Target, phosphoserine transaminase from Ecdysozoa, possibly a single domain of it (its residues carry no prefix): MEKQSADKSKFLYDTITGSNNFYSCPIDENVRSRINVPFRVGGPNGNEELEAKFLEEAEKLNMFQLKGHRSVGGIRASLYNAVTLDDVNLLVKFMNEFLKQYG

Starting reference, an antibody Fv (VH residues carry the prefix H:, VL residues L:, each chain numbered straight through from its first residue): VH: QVQLQESGPGLVKPSETLSVTCTVSGGSISDESYIWGWIRQPPGKGLEWIGSINYDGFTAYNPSLKSRVTISVDTSKNQFSLKLSSVTAADTAVYYCARSPIEDDEDTNYDYALGFDHWGQGTLVTVSS VL: DIQMTQSPSTLSASVGDSVTITCRASQSVSSYLAWYQQKPGKAPKLLIYKASNLQSGVPSRFSGSGSGTEFTLTISSLQPDDFATYYCQQGYSSPLTFGQGTKLEIK

Predicted structure:
Amino acid sequence: MEKQSADKSKFLYDTITGSNNFYSCPIDENVRSRINVPFRVGGPNGNEELEAKFLEEAEKLNMFQLKGHRSVGGIRASLYNAVTLDDVNLLVKFMNEFLKQYG
Amino acid sequence: QVQLQESGPGLVKPSETLSVTCTVSGGSISDESYIWGWIRQPPGKGLEWIGSINYDGFTAYNPSLKSRVTISVDTSKNQFSLKLSSVTAADTAVYYCARSPIEDDEDTNYDYALGFDHWGQGTLVTVSS
Amino acid sequence: DIQMTQSPSTLSASVGDSVTITCRASQSVSSYLAWYQQKPGKAPKLLIYKASNLQSGVPSRFSGSGSGTEFTLTISSLQPDDFATYYCQQGYSSPLTFGQGTKLEIK
């Protein structure tokens, strides 16, 4: 459980940090959660149109661990125990494809 | 009962930085149910939203102020703060801090602000030589 | 940005009257519309949230309706305490925006 949580969050944060700032996390590295991963899409200040498109496309792929904040912007991924490593790998694959298409 | 109270200098010189802090009691600034906002009102005029911050640390700012405004949180003190740089007389206003519940929408994967249900009493900040 | 326009800017009425204030959004805000009352020297007080829900402690003579782009605040049987300035505000999308206000005055 602890190893799986660390592996799940590591894949997602590595995808965010490896995106050349297309994805960005507002939380300092030393206080980042392994369960709740907040991020912006479309640069460090975020692009709300791209964030809406991201959520729409993810919903079509049945990725329901994602939530947007309409009042302040940004997206939250929730990596609960029911979220498997395979689920995270699919999300990471989607994020890399989305980056290729819109980045 | 949650209470919000603004504090800071009431007089700021032009070109300097306006700084106001909101102290929250009877509730937590880290509560996932809320956003925390700054709203100002120039004397005799309407309400202007300055910006908000949420529990994930995301901020949003009024585009007219965005280059000059920073909102930050100190969770250990249960406080959030406003800094507005390079002030002029046009920035003279009562500054309010406020809290809004957020709600998940049934039909979308978003949450939305319901409305600021608790406000501080407001603090007048005057920009004058 | 979503602009919020209130009408009228000033409204005169007598105690016992019923009045309606309108708020129009430049684009849909769904139901995420709030109404506030403000008296001189005081912070705004939330009256209505999510277009039609009465905030706790607010008298039932206040009511809200609408969705999308057009919203109303109705005050039935005006009391002396109701003479104040009223604001609408959308919570649908950043930047959060207020209407310019409606001053309700005693006739």

Nothing described here has been made or tested: the structures are computed models, and every effect on binding is a prediction.

Could you say whether H:D56→E/H:F58→L, two mutations in CDR-H2, is a favourable change for binding the target?

Prediction: Neutral, neither favourable nor harmful; the reference stays as it is. H:D56 touches P38, hydrogen-bonds to H69 and forms a salt bridge with R76. E56 keeps the first two and still rests against R76, but the salt bridge is no longer seen. H:F58 covers a broad patch, and the smaller L58 loses F39, R40 and G74 from it. Meanwhile the H:D111 side chain gains hydrogen bonds to the backbone of R70 and S71, which may offset the losses.

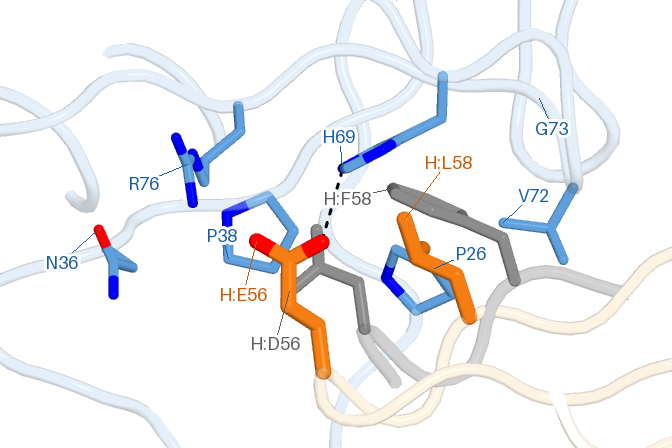
H:F58→L and H:D56→E, with the old side chains in gray, the new ones in orange and target residues including P26, P38, H69, V72 and R76 in blue. The close-ups each come from a single predicted structure, whose polar contacts are dashed; the description keeps to bonds found in a majority of the models.

Is H:G57→L/H:F58→H, again in CDR-H2, harmful or helpful to the complex with the target?

Prediction: Helpful; this mutant becomes the reference. G57 has almost no contact, while L57 lies against the target's I27, one greasy side chain on another. H58 gives up V72 but keeps most of F58's patch (P26, P38, F39, R40, H69 and G74), and its side chain adds a hydrogen bond to the backbone of I75. A likely reason is that histidine is aromatic and polar at once, so it can cover the patch and also bond. The two mutations came together, so their shares are unknown.

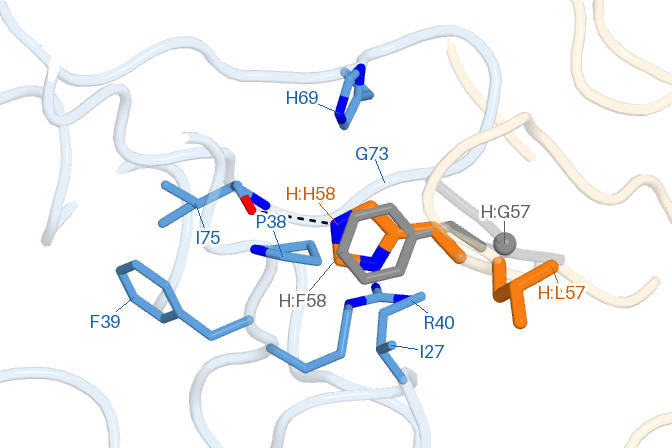
H:F58→H and H:G57→L beside target residues I27, P38, F39, R40, H69, G73 and I75.

Claim: the H:D56→I/L:L96→S mutant, with one mutation in CDR-H2 and one in CDR-L3, and the reference bind the target about equally. True or false?

Prediction: False; the mutant binds worse, and the reference is kept. I56 still touches P38, H69 and R76, but it has neither the hydrogen bond to H69 nor the salt bridge with R76 that D56 makes. H:E32 loses its own salt bridge with R76 as well. L:L96 is only marginally in contact with S71, and S96 has no lasting contact at all. The loss of charge pairing at R76 probably matters, since isoleucine has no charge to offer, though the light-chain mutation is not ruled out.

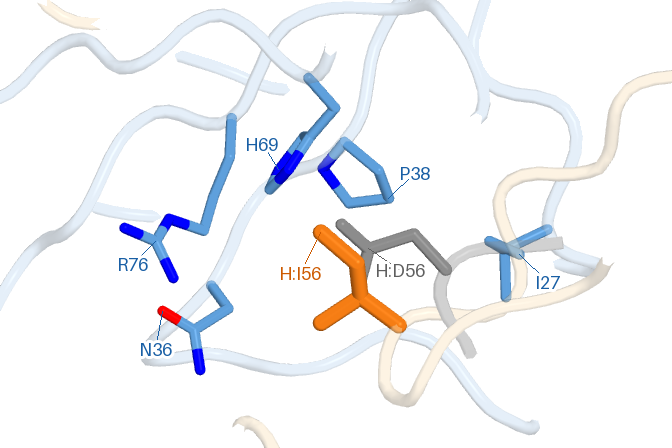
H:D56→I beside target residues I27, N36, P38, H69 and R76.

Would H:A60→G/L:Y92→D, in CDR-H2 and CDR-L3, likely compromise the hold of the binder on the target?

Prediction: Unlikely; the hold would probably tighten, and this mutant becomes the reference. A60 touches V72 through its side chain; G60 has none, but it forms a backbone-to-backbone hydrogen bond with V72 instead. L:Y92 only grazes R70, whereas D92 forms a salt bridge with it and adds a hydrogen bond from its own backbone. An acid facing an arginine is a plausible source of the gain, but the trial does not separate it from the glycine.

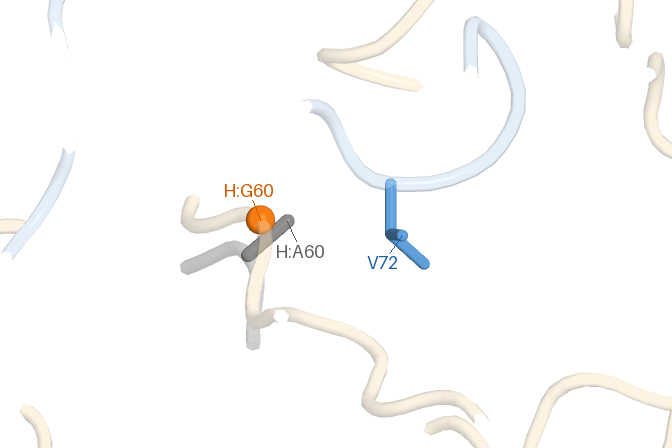
H:A60→G beside target residue V72.

Does H:L57→R/H:T59→I/H:Y110→F/H:D111→G, spread over CDR-H2 and CDR-H3, reduce the binder's affinity for the target?

Prediction: Yes, affinity seems to decrease, and by a large margin; the reference is kept. The model does not settle on a reliable placement for this mutant, so its new contacts can't be read. What is at stake is clear from the reference: L57 on I27, Y110 against L55, G68 and R70, and D111 bonded to G68, H69, R70 and S71. Glycine has no side chain to replace the aspartate's bonds, which may be part of the trouble, but four mutations at once hide the culprit.

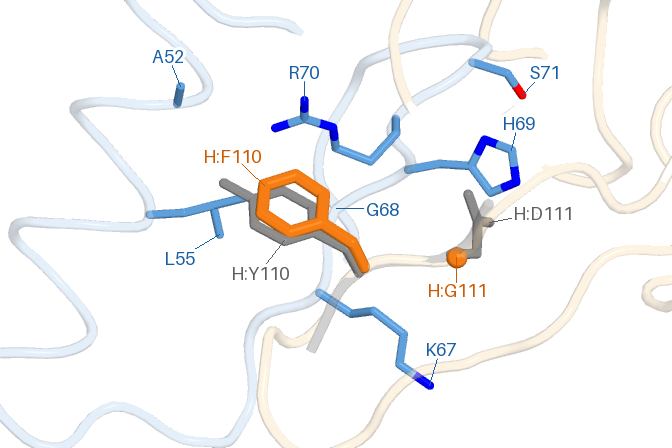
H:D111→G and H:Y110→F beside target residues A52, L55, K67, G68, H69, R70 and S71.

Would you expect H:T59→Y/L:D92→W, in CDR-H2 and CDR-L3, to loosen this binder's hold on the target?

Prediction: Yes, it loosens; the reference is kept. Y59 retains the backbone hydrogen bond to R40 and even gains one to N45. On the light chain, W92 loses both the salt bridge and the backbone hydrogen bond that D92 makes with R70, leaving only a faint contact. The likeliest reading is that the lost charge pair outweighs the new bond, although the two mutations were not tried apart.

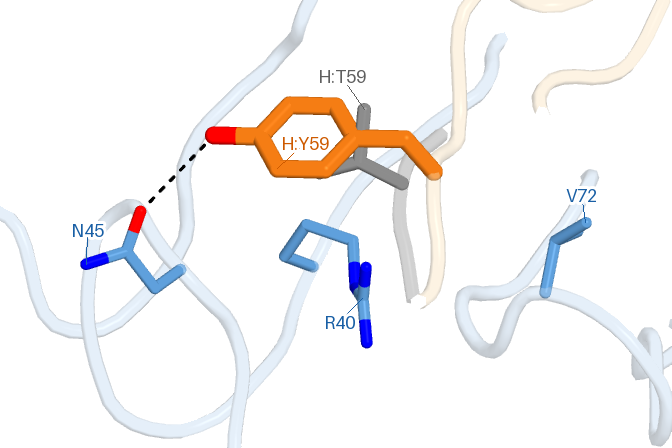
H:T59→Y beside target residues R40, N45 and V72.

Could you say whether H:Y61→W/H:Y110→F, in CDR-H2 and CDR-H3, is a favourable change for binding the target?

Prediction: No, unfavourable; the reference is kept. The listed contacts do not explain why. W61 is as marginal to N45 as Y61 was, and F110 touches the same L55, G68 and R70 as Y110. Phenylalanine is tyrosine without its hydroxyl, so a lost polar group is one possibility, but no lost bond is seen to support it.

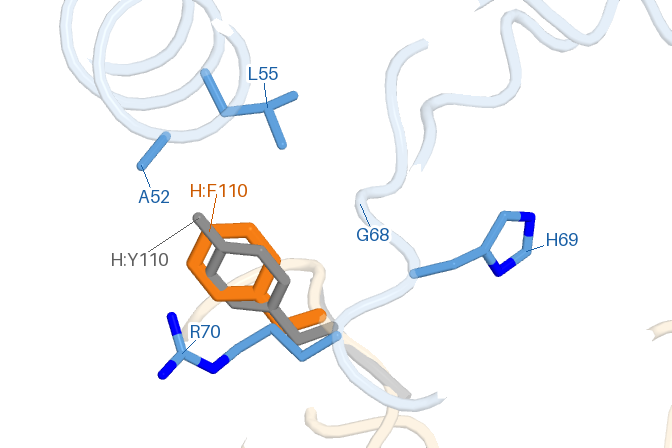
H:Y110→F beside target residues A52, L55, G68, H69 and R70.

Is L:S93→M/L:L96→F, both in CDR-L3, harmful or helpful to the complex with the target?

Prediction: Harmful; the reference is kept. F96 does reach S71 more firmly than L96, while M93 stays as marginal to R70 as S93 was. The cost appears next door, where L:S94 loses its backbone-to-backbone hydrogen bond with R70. Perhaps the bulkier side chains shift the loop, so that extra surface is paid for with a backbone bond.

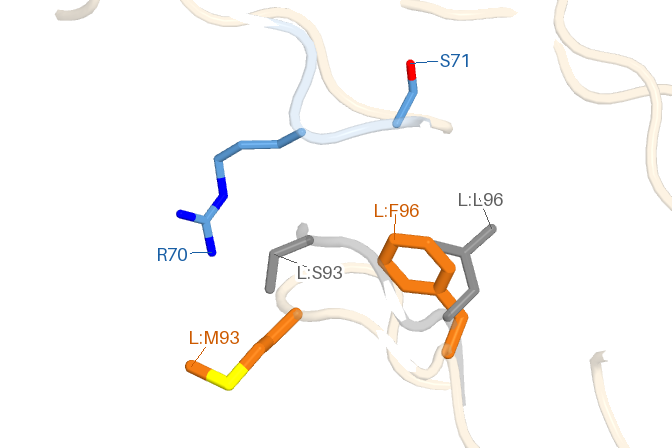
L:L96→F and L:S93→M beside target residues R70 and S71.

Claim: the H:N54→K/H:Y55→W/H:D56→H/H:D104→N mutant, altered in CDR-H2 and CDR-H3, and the reference bind the target about equally. True or false?

Prediction: False; the mutant binds far worse, and the reference is kept. Its placement on the target is not modelled reliably, so only the old contacts can guide us. In the reference, D56 pairs with R76 and D104 with K67, while N54 touches V72 and Y55 meets K67, H69 and R76. The mutant removes two acids that face basic residues and adds a lysine, a poor charge match here. That is a reasonable suspicion, not an assignment of blame among four mutations.

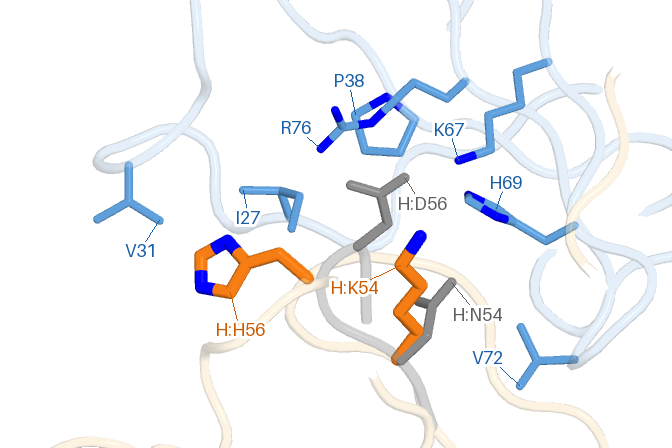
H:D56→H and H:N54→K, with the mutant laid onto the earlier design's pose, beside target residues including P38, K67, H69, V72 and R76.

Would H:I53→M/H:D104→K, in CDR-H2 and CDR-H3, likely compromise the hold of the binder on the target?

Prediction: Yes, likely compromising it, and severely; the reference is kept. M53 sits as lightly by V72 as I53 did. D104 forms a salt bridge with the target's K67, and K104 keeps no lasting contact. Two lysines repel, which probably accounts for much of the loss. A new backbone hydrogen bond between H:D111 and S71 does not make up for it.

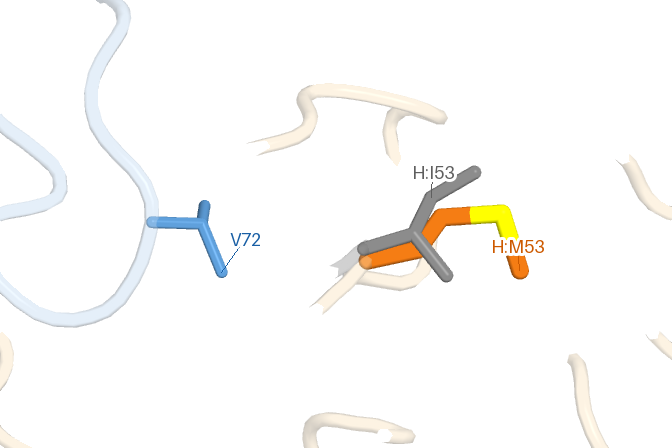
H:I53→M beside target residue V72.

Does H:D104→S/H:Y112→M, both in CDR-H3, reduce the binder's affinity for the target?

Prediction: Yes, affinity seems to decrease; the reference is kept. S104 lingers near K67 but, being uncharged, cannot form D104's salt bridge. M112 still covers R70, as Y112 does. Other contacts fade too: H:H58 and H:D111 lose touches to H69, and L:D92 loses its backbone hydrogen bond to R70. The missing charge pair is a likely contributor, with the share of Y112→M left open.

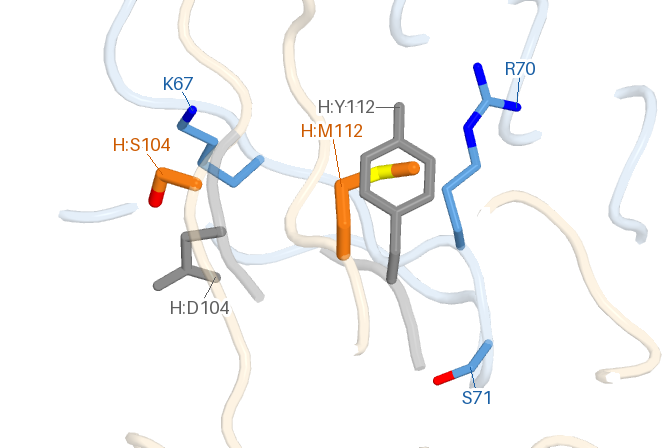
H:Y112→M and H:D104→S beside target residues K67, R70 and S71.

Would you expect H:D31→S/H:T59→A/H:D107→E/L:V29→I, scattered over CDR-H1, CDR-H2, CDR-H3 and CDR-L1, to loosen this binder's hold on the target?

Prediction: No, it tightens it; this mutant becomes the reference. The contacts do not say why. Positions H:31, H:107 and L:29 have no lasting contact with the target before or after. A59 keeps the hydrogen bond to R40, as expected, because that bond comes from the binder's backbone and not from the threonine side chain. Any benefit may be indirect, and none of the four mutations can be singled out.

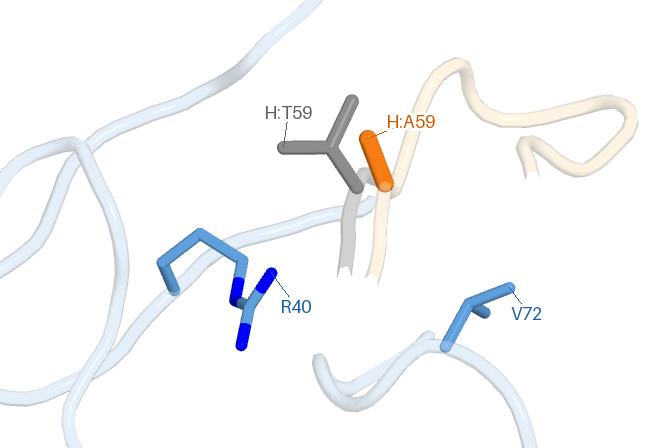
H:T59→A beside target residues R40 and V72.

Could you say whether H:N54→L/L:L96→F, in CDR-H2 and CDR-L3, is a favourable change for binding the target?

Prediction: No, strongly unfavourable; the reference is kept. The mutant has no dependable modelled placement, so its contacts are unknown. In the reference, N54 rests on V72 and L96 on S71. Leucine cannot hydrogen-bond through its side chain as asparagine can, so lost polarity may play a part, but this is a guess and the two mutations are not separated.

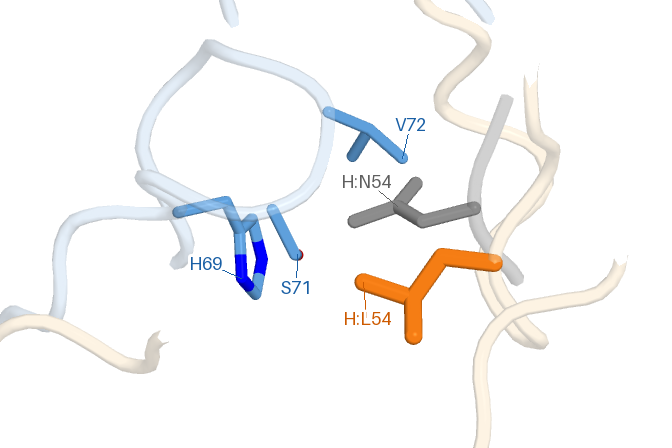
H:N54→L beside target residues H69, S71 and V72.

Is H:D104→Y/L:L96→Y, in CDR-H3 and CDR-L3, harmful or helpful to the complex with the target?

Prediction: Harmful, by a large margin; the reference is kept. Y104 lies against K67 but has no negative charge to pair with it. L:Y96 looks attractive on its own, since it still touches S71 and its side chain hydrogen-bonds to the backbone of R70 and S71. Yet L:S94 loses its backbone bond with R70 and its contact with S71. The lost salt bridge is a plausible main cost, and the disturbed light-chain loop may add to it.

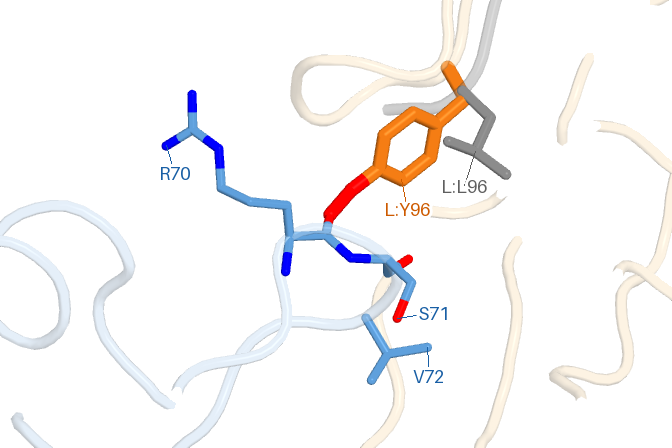
L:L96→Y beside target residues R70, S71 and V72.

Claim: the H:E32→R/H:N109→D mutant, altered in CDR-H1 and CDR-H3, and the reference bind the target about equally. True or false?

Prediction: False; the mutant binds far worse, and the reference is kept. E32 forms a salt bridge with the target's R76, whereas R32 places a second positive charge close to it. That repulsion is the likeliest cause. D109 keeps the backbone-to-backbone hydrogen bond with G68, but H:D111 loses its salt bridge with K67, so the second mutation is not cleared.

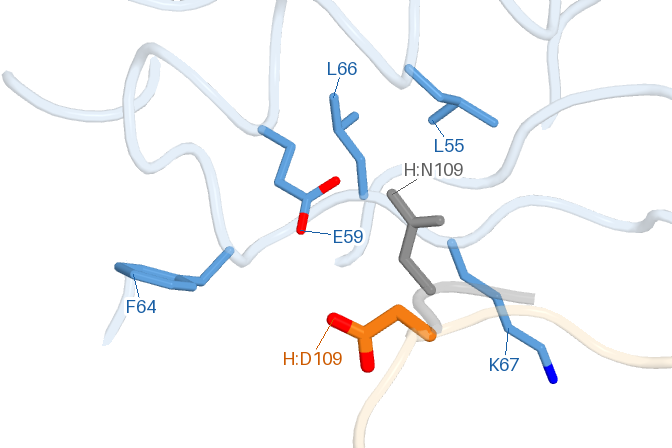
H:N109→D beside target residues L55, E59, F64, L66 and K67.

Would H:I53→P/H:Y55→K, both in CDR-H2, likely compromise the hold of the binder on the target?

Prediction: Yes, likely compromising it, and severely; the reference is kept. No trustworthy placement emerges for the mutant. In the reference, Y55 lies against R76, and I53 only brushes V72. A lysine at 55 brings positive charge towards an arginine, an unfavourable match, while a proline at 53 may also restrict the loop's backbone. Which matters more can't be told.

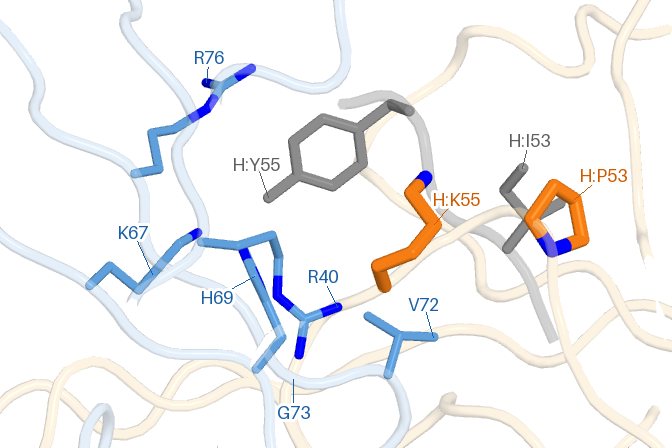
H:Y55→K and H:I53→P, with the mutant laid onto the earlier design's pose, beside target residues R40, K67, H69, V72, G73 and R76.

Does H:S52→G/H:L57→Y, both in CDR-H2, reduce the binder's affinity for the target?

Prediction: Yes, affinity seems to decrease; the reference is kept. Y57 still covers I27, and G52 is as marginal to V72 as S52 was. The changes lie nearby: H:H58 loses V72, and L:S94 trades its contact with S71 for a side-chain hydrogen bond to the backbone of S71. These shifts explain the result only partly.

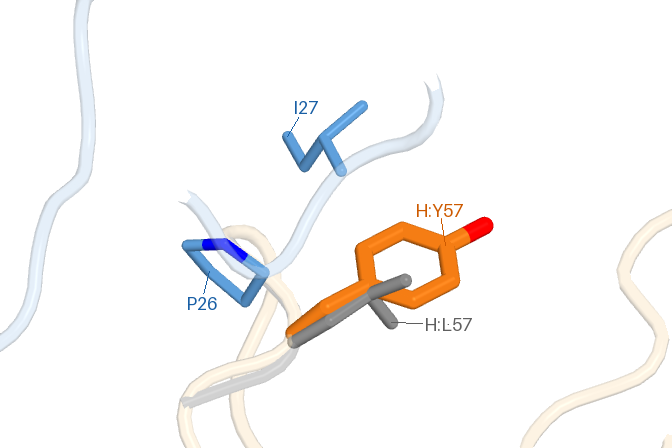
H:L57→Y beside target residues P26 and I27.

The last reference is the overall best, predicted to bind far better than the start. It carries H:D31→S, H:G57→L, H:F58→H, H:T59→A, H:A60→G, H:D107→E, L:V29→I and L:Y92→D: VH: QVQLQESGPGLVKPSETLSVTCTVSGGSISSESYIWGWIRQPPGKGLEWIGSINYDLHAGYNPSLKSRVTISVDTSKNQFSLKLSSVTAADTAVYYCARSPIEDDEETNYDYALGFDHWGQGTLVTVSS VL: DIQMTQSPSTLSASVGDSVTITCRASQSISSYLAWYQQKPGKAPKLLIYKASNLQSGVPSRFSGSGSGTEFTLTISSLQPDDFATYYCQQGDSSPLTFGQGTKLEIK

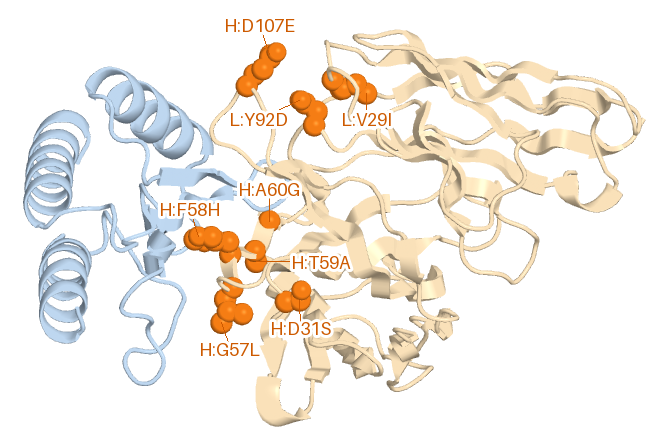
The whole final complex, with the target in pale blue, the binder in pale orange and the side chains that differ from the start as orange spheres.

So what does this target want from a binder? Above all, the predictions favor acids facing its basic residues: H:E32 and H:D56 at R76, H:D104 and H:D111 at K67, and L:D92 at R70. All four replacements of D104 (N, K, S and Y) are predicted to lose ground, each alongside another mutation. Swapping D56 for glutamate came out neutral in a pair, so some latitude may exist there.

Next comes the patch from P26 to I75, where an aromatic side chain that can also hydrogen-bond, H:H58, is favored, with a greasy L57 beside it on I27. Tyrosine at 57 also reaches I27, yet its mutant fares worse. Y110 and Y112 cover L55 and R70, and are best left alone.

Backbone bonds matter too: H:A59 to R40, H:G60 to V72, H:N109 and H:D111 to G68, and L:S94 to R70. At L:L96, serine, phenylalanine and tyrosine all appear in losing mutants, so a medium-sized greasy residue looks safest, though no trial isolates it.

What to avoid is positive charge near R76, K67 or R70, and bulk in CDR-L3 that costs S94 its bond. Keep some doubt throughout: most mutations came in company, and the gain from the scattered set in CDR-H1, CDR-H2, CDR-H3 and CDR-L1 has no explanation in the contacts.